# Shaping a minibinder for a MaoC-like domain

This site on a MaoC-like domain-containing protein from Sordariomycetes poses a problem of mixed chemistry. Its helices, strands and loops set hydrophobic side chains beside charged and polar groups, so a binder must bury the former while replacing the water that the latter give up.

Target sequence: MECGDVGAGERRTAHTPSRVWDVPSADPHGFVERHMRWSPVALFGFSALTFNAHKIHYSESWTREVEGHPGLVVHGPMNLINMLDYWRDVHGKGDEKLRLRAIDYRATAPIYAGEEYRIVTRAVEEGREPKYALLVMKGNVVCMTGQITAERG

Starting 70-residue binder: MLSREEQLAMMRDAFQRLFGRLDDEDFRGRDHRIDLDDDDDDDDDDDDSRQIGIAILLLIDLYRDYIRQA

All structures and binding effects here were computed, and none of the binders was made or assayed. Each variant was built on the best design so far and compared with it. Residues belong to the binder unless marked as the target's.

## Variant 1: Asp37 to Ser, Ile60 to Leu

Loop residue Asp37 paired with target Arg99 but lay near target Glu151. Ile60, in the second helix, touched target Ile81, Leu84, Asp85 and Arg88. The changes were predicted to boost binding and were kept.

Ser37 rested against target Arg101, and Leu60 against target Asp85 and Arg88. Both made fewer contacts, so relief of charge repulsion may explain the gain.

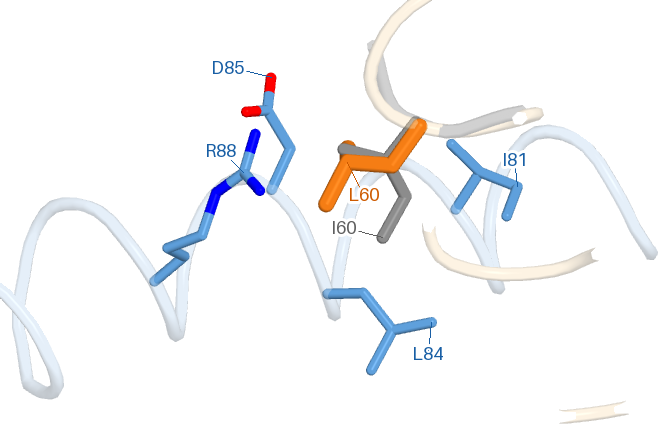
Ile60 to Leu, with the old side chain gray, the new one orange, and target Ile81, Leu84, Asp85 and Arg88 blue. Dashes in these pictures mark polar contacts in a single prediction; the text follows the consensus of the predictions, so the two can differ.

## Variant 2: Phe15 to Val, Arg64 to Glu, Arg68 to Lys

Phe15, in the first helix, grazed target Leu49 and Phe51, while both arginines formed salt bridges with target Asp85 and Asp89. The variant underperformed in silico and was dropped.

Val15 met target Thr50 and Lys68 preserved its bridges. Glu64 lost both and faced target Asp85, a likely source of repulsion.

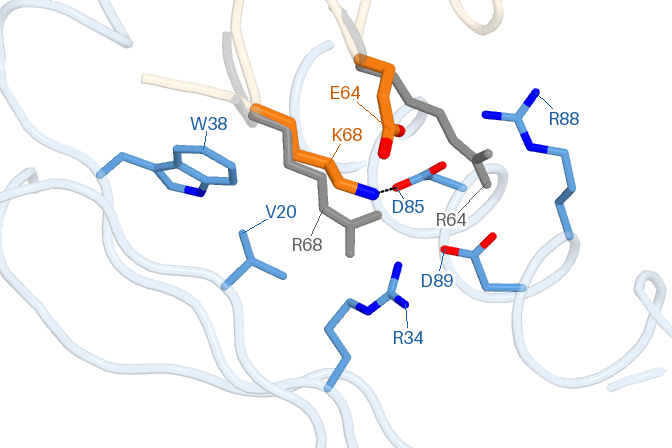
Arg64 to Glu and Arg68 to Lys near target Arg34, Asp85, Arg88 and Asp89.

## Variant 3: Phe19 to Tyr, Leu22 to Phe, Asp26 to Asn

In the first helix, Phe19 touched target Thr50 and Phe51, and Leu22 touched target Pro77. Asp26 brushed target Ala107. The modelled interaction got stronger, and all three changes were carried forward.

Tyr19 hydrogen-bonded to target Thr50 and Asn52, while Phe22 covered target Gly76, Pro77, Leu80, Tyr105 and Met144. Asn26 had no lasting contact. The new hydrogen bonds, the fuller hydrophobic burial or both probably contributed.

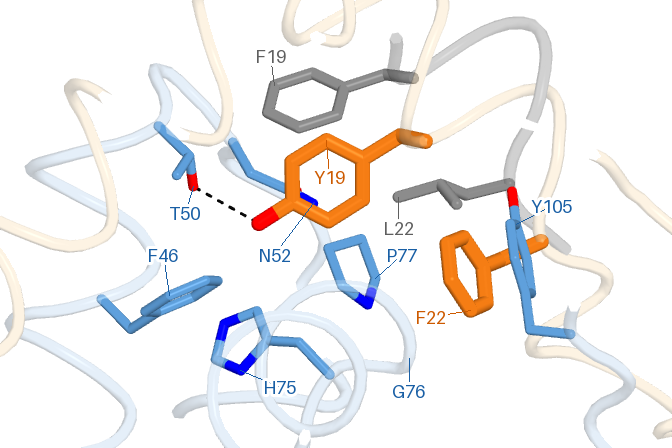
Phe19 to Tyr and Leu22 to Phe near target Thr50, Asn52, Pro77 and Tyr105, with the old binder overlaid on the new pose.

## Variant 4: Phe27 to Met, His32 to Ile, Arg33 to Lys

Loop residue Phe27 lay across target Ala107 to Pro110. On the binder's strand, His32 bonded backbone to backbone with target Tyr105, and Arg33 paired with target Asp104. This set was computed to be unfavorable and was discarded.

Met27 shifted toward target His69 and Val73. Ile32 and Lys33 still touched their partners, but the backbone bond and salt bridge disappeared, suggesting looser strand pairing.

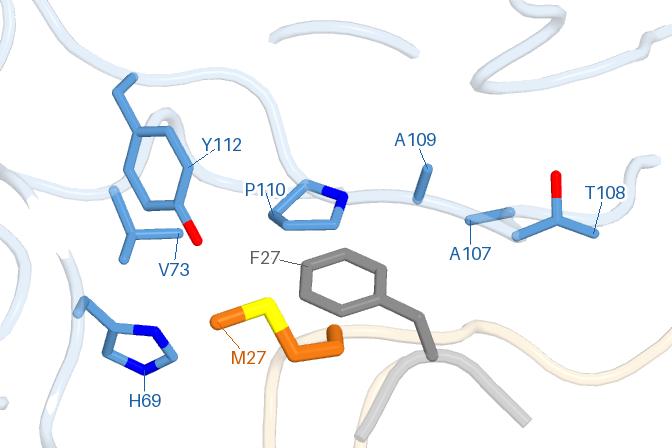
Phe27 to Met near target His69, Val73 and Ala107 to Pro110.

## Variant 5: Leu18 to Lys, Asp24 to Phe

In the first helix, Leu18 touched target Pro77, whereas Asp24 had no regular partner. The pair was expected to hurt binding greatly and was rejected.

Phe24 reached that proline, Lys18 lost contact, and Tyr19 left target Thr50. Trading a hydrophobic contact for a charge while adding bulk nearby may have displaced the helix.

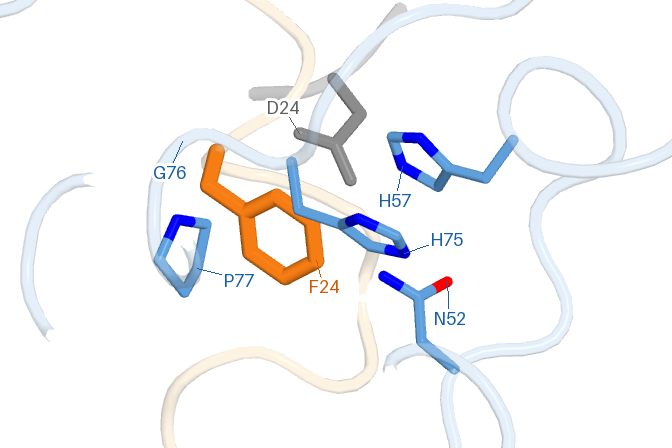
Asp24 to Phe near target Asn52, His57 and Pro77, with the old binder overlaid on the new pose.

## Variant 6: Gly29 to Asp, Ser37 to Glu, Tyr63 to Met

Gly29 bonded to the backbone of target Ala107, and Ser37 to target Arg101. Tyr63, in the second helix, sat among target Trp38, Phe46 and Ile81 and hydrogen-bonded to target Asn82. Predicted binding diminished, so none of the changes was kept.

Glu37 gained a salt bridge to target Arg101, but Asp29 lost the alanine bond and Met63 the asparagine bond. These losses plausibly outweighed the new charge pair.

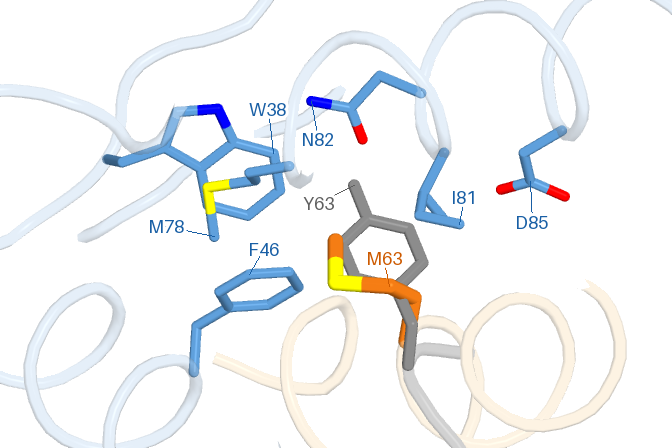
Tyr63 to Met near target Trp38, Phe46, Met78, Ile81 and Asn82.

## Variant 7: Tyr19 to Asn, Asp40 to Phe

Tyr19 hydrogen-bonded to target Thr50 and Asn52, while loop residue Asp40 had no stable contact. The variant outperformed in silico and became the best design so far.

Asn19 bonded to the backbone of target Thr50, and Phe40 found no partner. Leu18 now reached target Leu80, so a smaller polar residue at 19 perhaps let the helix settle.

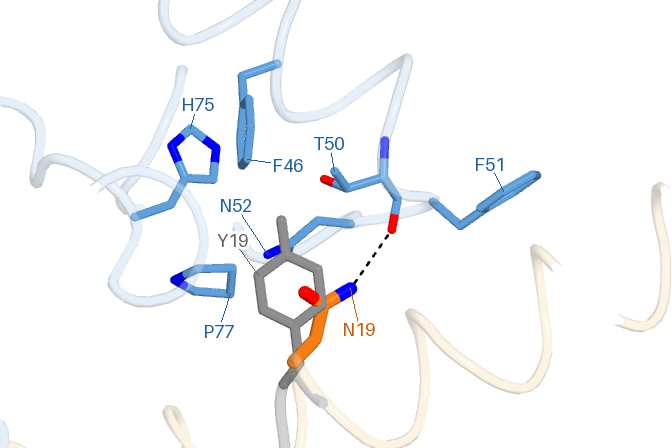
Tyr19 to Asn near target Thr50, Phe51 and Asn52.

## Variant 8: Glu25 to Ala, Arg28 to Tyr, Leu36 to Phe

Glu25 and Arg28 skimmed target Ala107. Leu36, just beyond the strand, touched target Leu100 and Arg101. The modelled interaction became much weaker, and the variant was dropped.

Tyr28 covered target Ala107 to Pro110, and Phe36 added target Ala102 and Ile103. However, Leu18, Phe22 and Phe27 all gave up contacts, suggesting that the added rings disturbed existing packing.

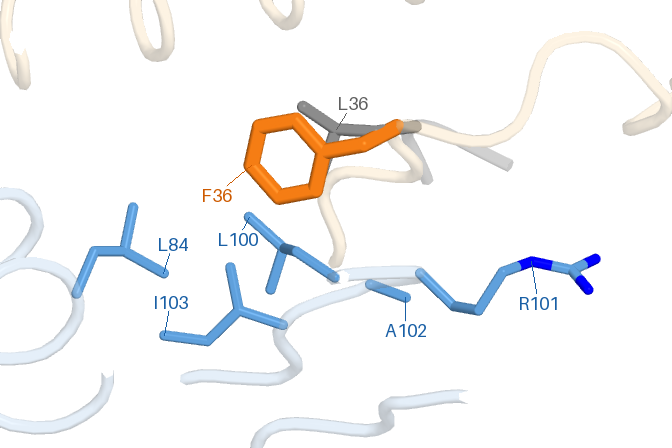
Leu36 to Phe near target Leu84 and Leu100 to Ile103.

## Variant 9: Asp23 to Tyr, Asp35 to Pro, Leu62 to Val

Asp23, in the first helix, hydrogen-bonded to target His54. Asp35 grazed target Arg101 and Ala102, and Leu62 lacked a consistent partner. Computed to be favorable, all three changes were retained.

Tyr23 lay against target His54, Ile56 and Glu67 and hydrogen-bonded to the glutamate. Pro35 and Val62 added no contacts, making the tyrosine's ring and hydroxyl a plausible but unisolated cause.

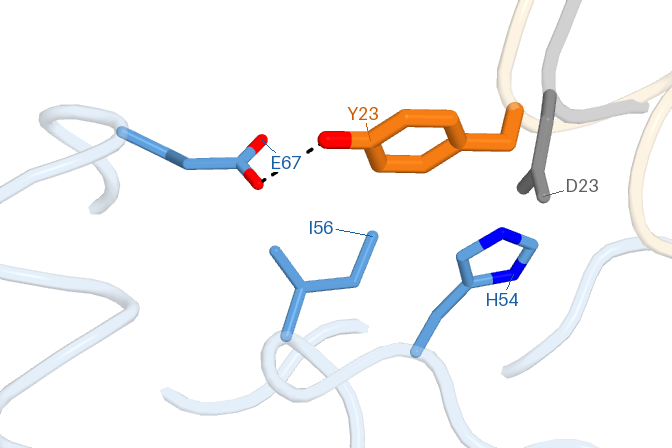
Asp23 to Tyr near target His54, Ile56 and Glu67.

## Variant 10: Phe22 to Trp, Gly29 to Leu, Leu36 to Asp

Phe22 occupied the patch around target Pro77, Gly29 bonded to target Ala107, and Leu36 touched target Leu84, Leu100, Ala102 and Ile103. The changes were predicted to diminish binding sharply and were discarded.

No reliable bound arrangement emerged. Crowding at 22, loop strain at 29 and a charge in hydrophobic surroundings at 36 are therefore only possibilities.

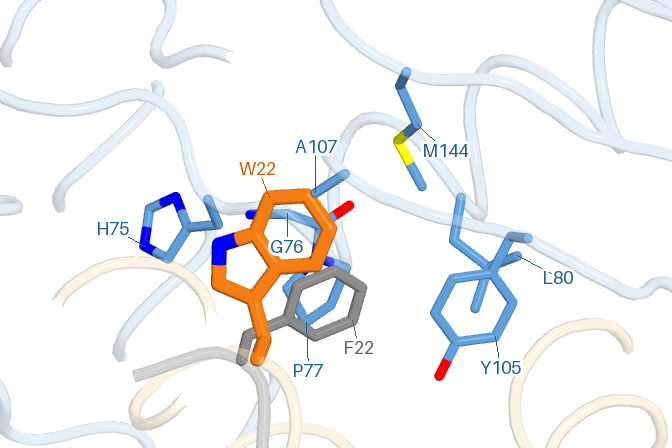
Phe22 to Trp near target Pro77, Leu80, Tyr105 and Met144.

## Variant 11: Ala14 to Gly, Gly20 to Lys, Asp31 to Glu

Ala14 had no regular partner, Gly20 brushed target His54, and loop residue Asp31 paired with target Arg106. Predicted binding was essentially unchanged, and the changes were not adopted.

Gly14 and Lys20 remained peripheral. Glu31 approached the like-charged target Asp104 but kept the salt bridge, which apparently accommodated either acid.

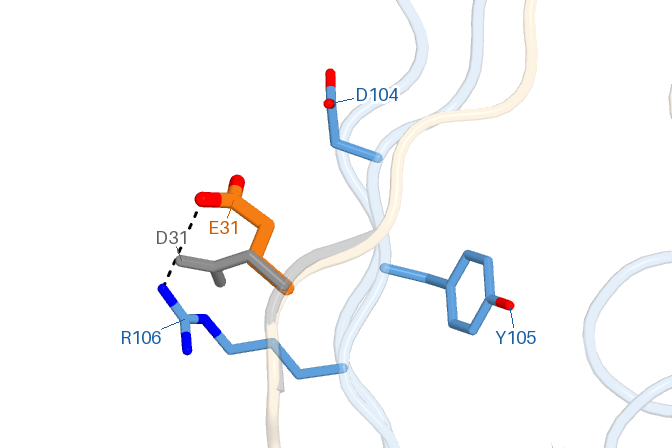
Asp31 to Glu near target Asp104, Tyr105 and Arg106.

## Variant 12: Leu8 to Ala, Gln16 to Ala, Arg30 to Lys

Leu8 and Gln16 skimmed target Phe51, as Arg30 did target Tyr105 and Arg106. The computed effect was about neutral, so the best design so far stood.

The replacements made little or no contact, suggesting that these positions contributed little.

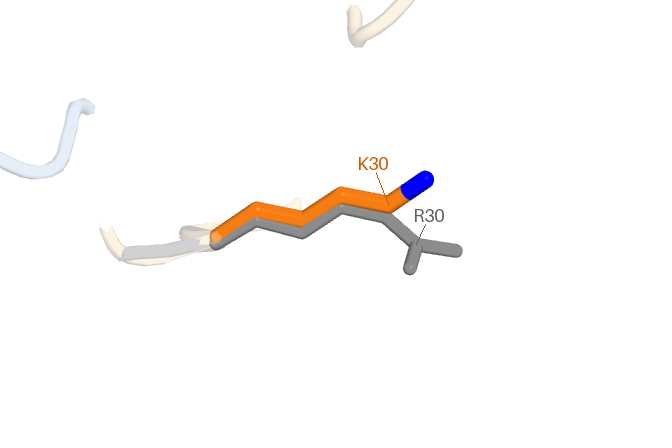
Arg30 to Lys, with no target residue near enough to draw.

## Variant 13: Leu8 to Tyr, Leu36 to Phe, Arg64 to Leu

Leu8 grazed target Phe51, Leu36 sat against target Leu84 and Leu100, and Arg64 bridged target Asp85 and Asp89. This combination underperformed in silico and was set aside.

Both new rings found packing, but Leu64 could not form salt bridges, and Asn19 and Tyr23 lost contacts. The added hydrophobic surface apparently did not compensate.

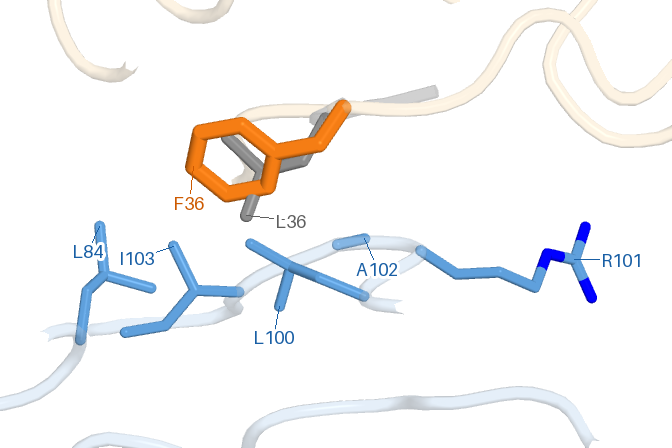
Leu36 to Phe beside target Leu84 and Leu100 to Ile103.

## Variant 14: Leu8 to Met, Asp31 to Glu

Leu8 lay at the edge of target Phe51, and Asp31 paired with target Arg106. The modelled interaction stayed about as strong, and neither change was kept.

Met8 leaned on the phenylalanine to no evident benefit, while Glu31 again preserved the salt bridge.

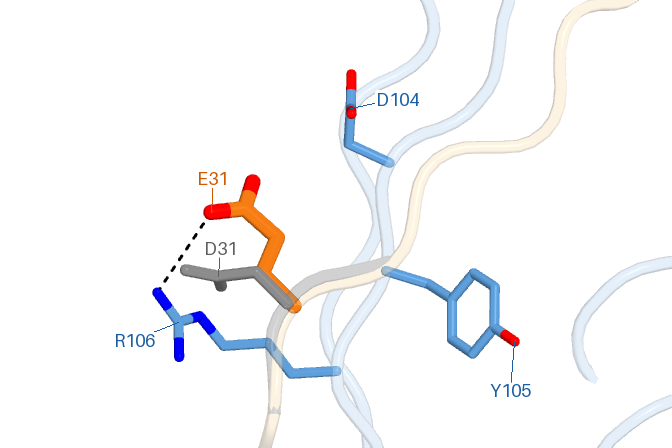
Asp31 to Glu beside target Asp104, Tyr105 and Arg106.

## Variant 15: Phe27 to Met, Leu36 to Ile

Phe27 covered target Ala107 to Pro110, and Leu36 touched target Leu84, Leu100, Ala102 and Ile103. The changes were expected to hurt and were dropped.

Met27 made no lasting contact, and Ile36 lost target Leu84 and Ile103. Both replacements were hydrophobic, so shape probably mattered.

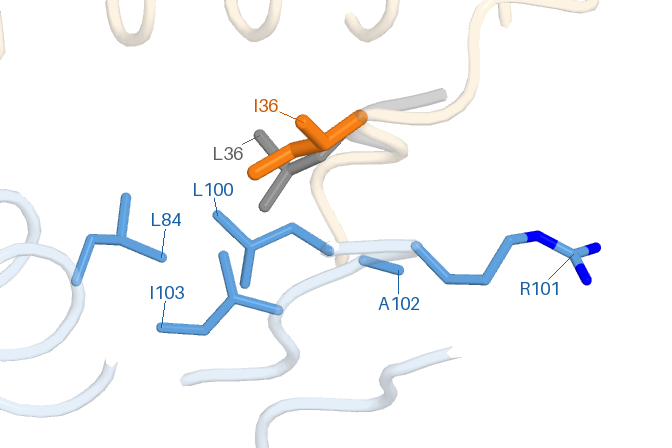
Leu36 to Ile near target Leu84 and Leu100 to Ile103.

## Variant 16: Phe15 to Met, Phe27 to Asn, Leu59 to Met

Phe15 touched target Thr50, Phe27 covered target Ala107 to Pro110, and second-helix Leu59 met target Phe46, Leu49 and Ile81. The set was computed to be unfavorable and was rejected.

Met15 added target Phe51, Met59 lost target Phe46, and Asn27 disengaged. Reduced hydrophobic burial was a likely cause.

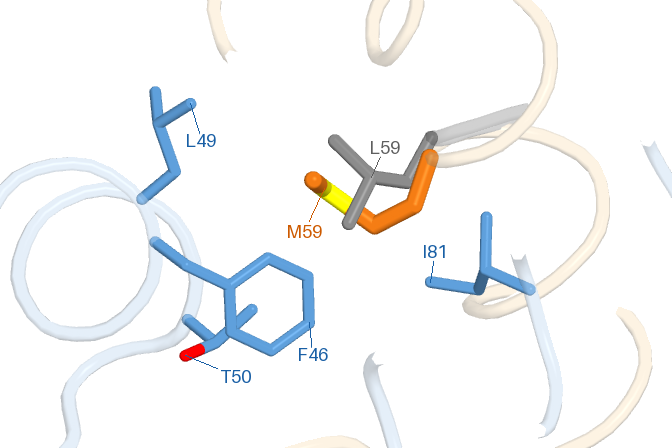
Leu59 to Met near target Phe46, Leu49, Thr50 and Ile81.

## Variant 17: Met1 to His, Phe27 to Gly, Asp31 to His

Met1 had no stable contact, Phe27 rested on target Ala107 to Pro110, and Asp31 paired with target Arg106. The modelled interaction weakened, and the variant was discarded.

Neither His1 nor Gly27 engaged the target, and His31 touched target Asp104 and Arg106 without a salt bridge. Losing the ring, the charge or both could explain the result.

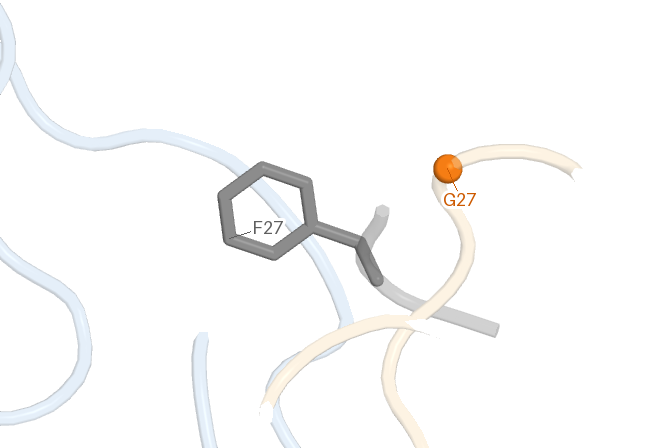
Phe27 to Gly, with the old binder overlaid on the new pose and no target residue near enough to draw.

## The resulting design

Variant 9 was the best overall and far outperformed the start in silico. It carried Asn19, Phe22, Tyr23, Asn26, Pro35, Ser37, Phe40, Leu60 and Val62.

Final sequence: MLSREEQLAMMRDAFQRLNGRFYDENFRGRDHRIPLSDDFDDDDDDDDSRQIGIAILLLLDVYRDYIRQA

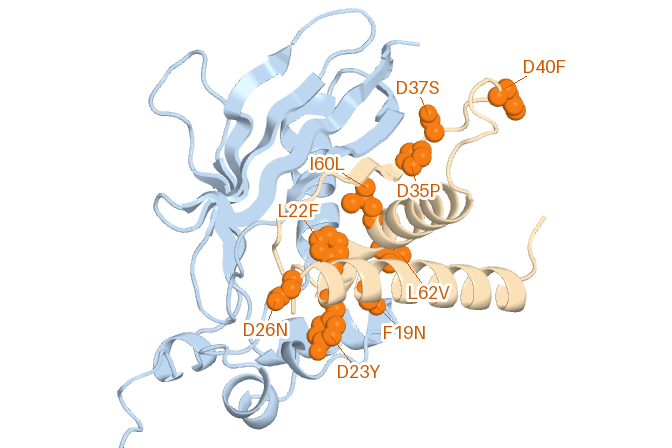
The final complex, with the target pale blue, the binder pale orange, and side chains that differ from the start as orange spheres.

## What this target wants

Because changes came in groups, preferences at single positions remain inferences. On the first helix, the predictions favor hydrophobic Leu18 and Phe22 over target Pro77 and Leu80, a small hydrogen-bonding residue at 19, and Tyr23 beside target Glu67.

In the middle segment, they favor Phe27 against target Ala107 to Pro110, Gly29 and His32 for backbone pairing, either acid at 31, Arg33 opposite target Asp104, leucine at 36 and a small neutral residue at 37. Along and just beyond the second helix, they favor Leu59 and Tyr63 on target Phe46 and Ile81, with positive charges at 64 and 68 facing target Asp85 and Asp89.

Predicted binding fell in variants that removed the ring at 27 or 63, removed the positive charge at 64, put a charge at 18 or replaced Leu36, even when other contacts were gained.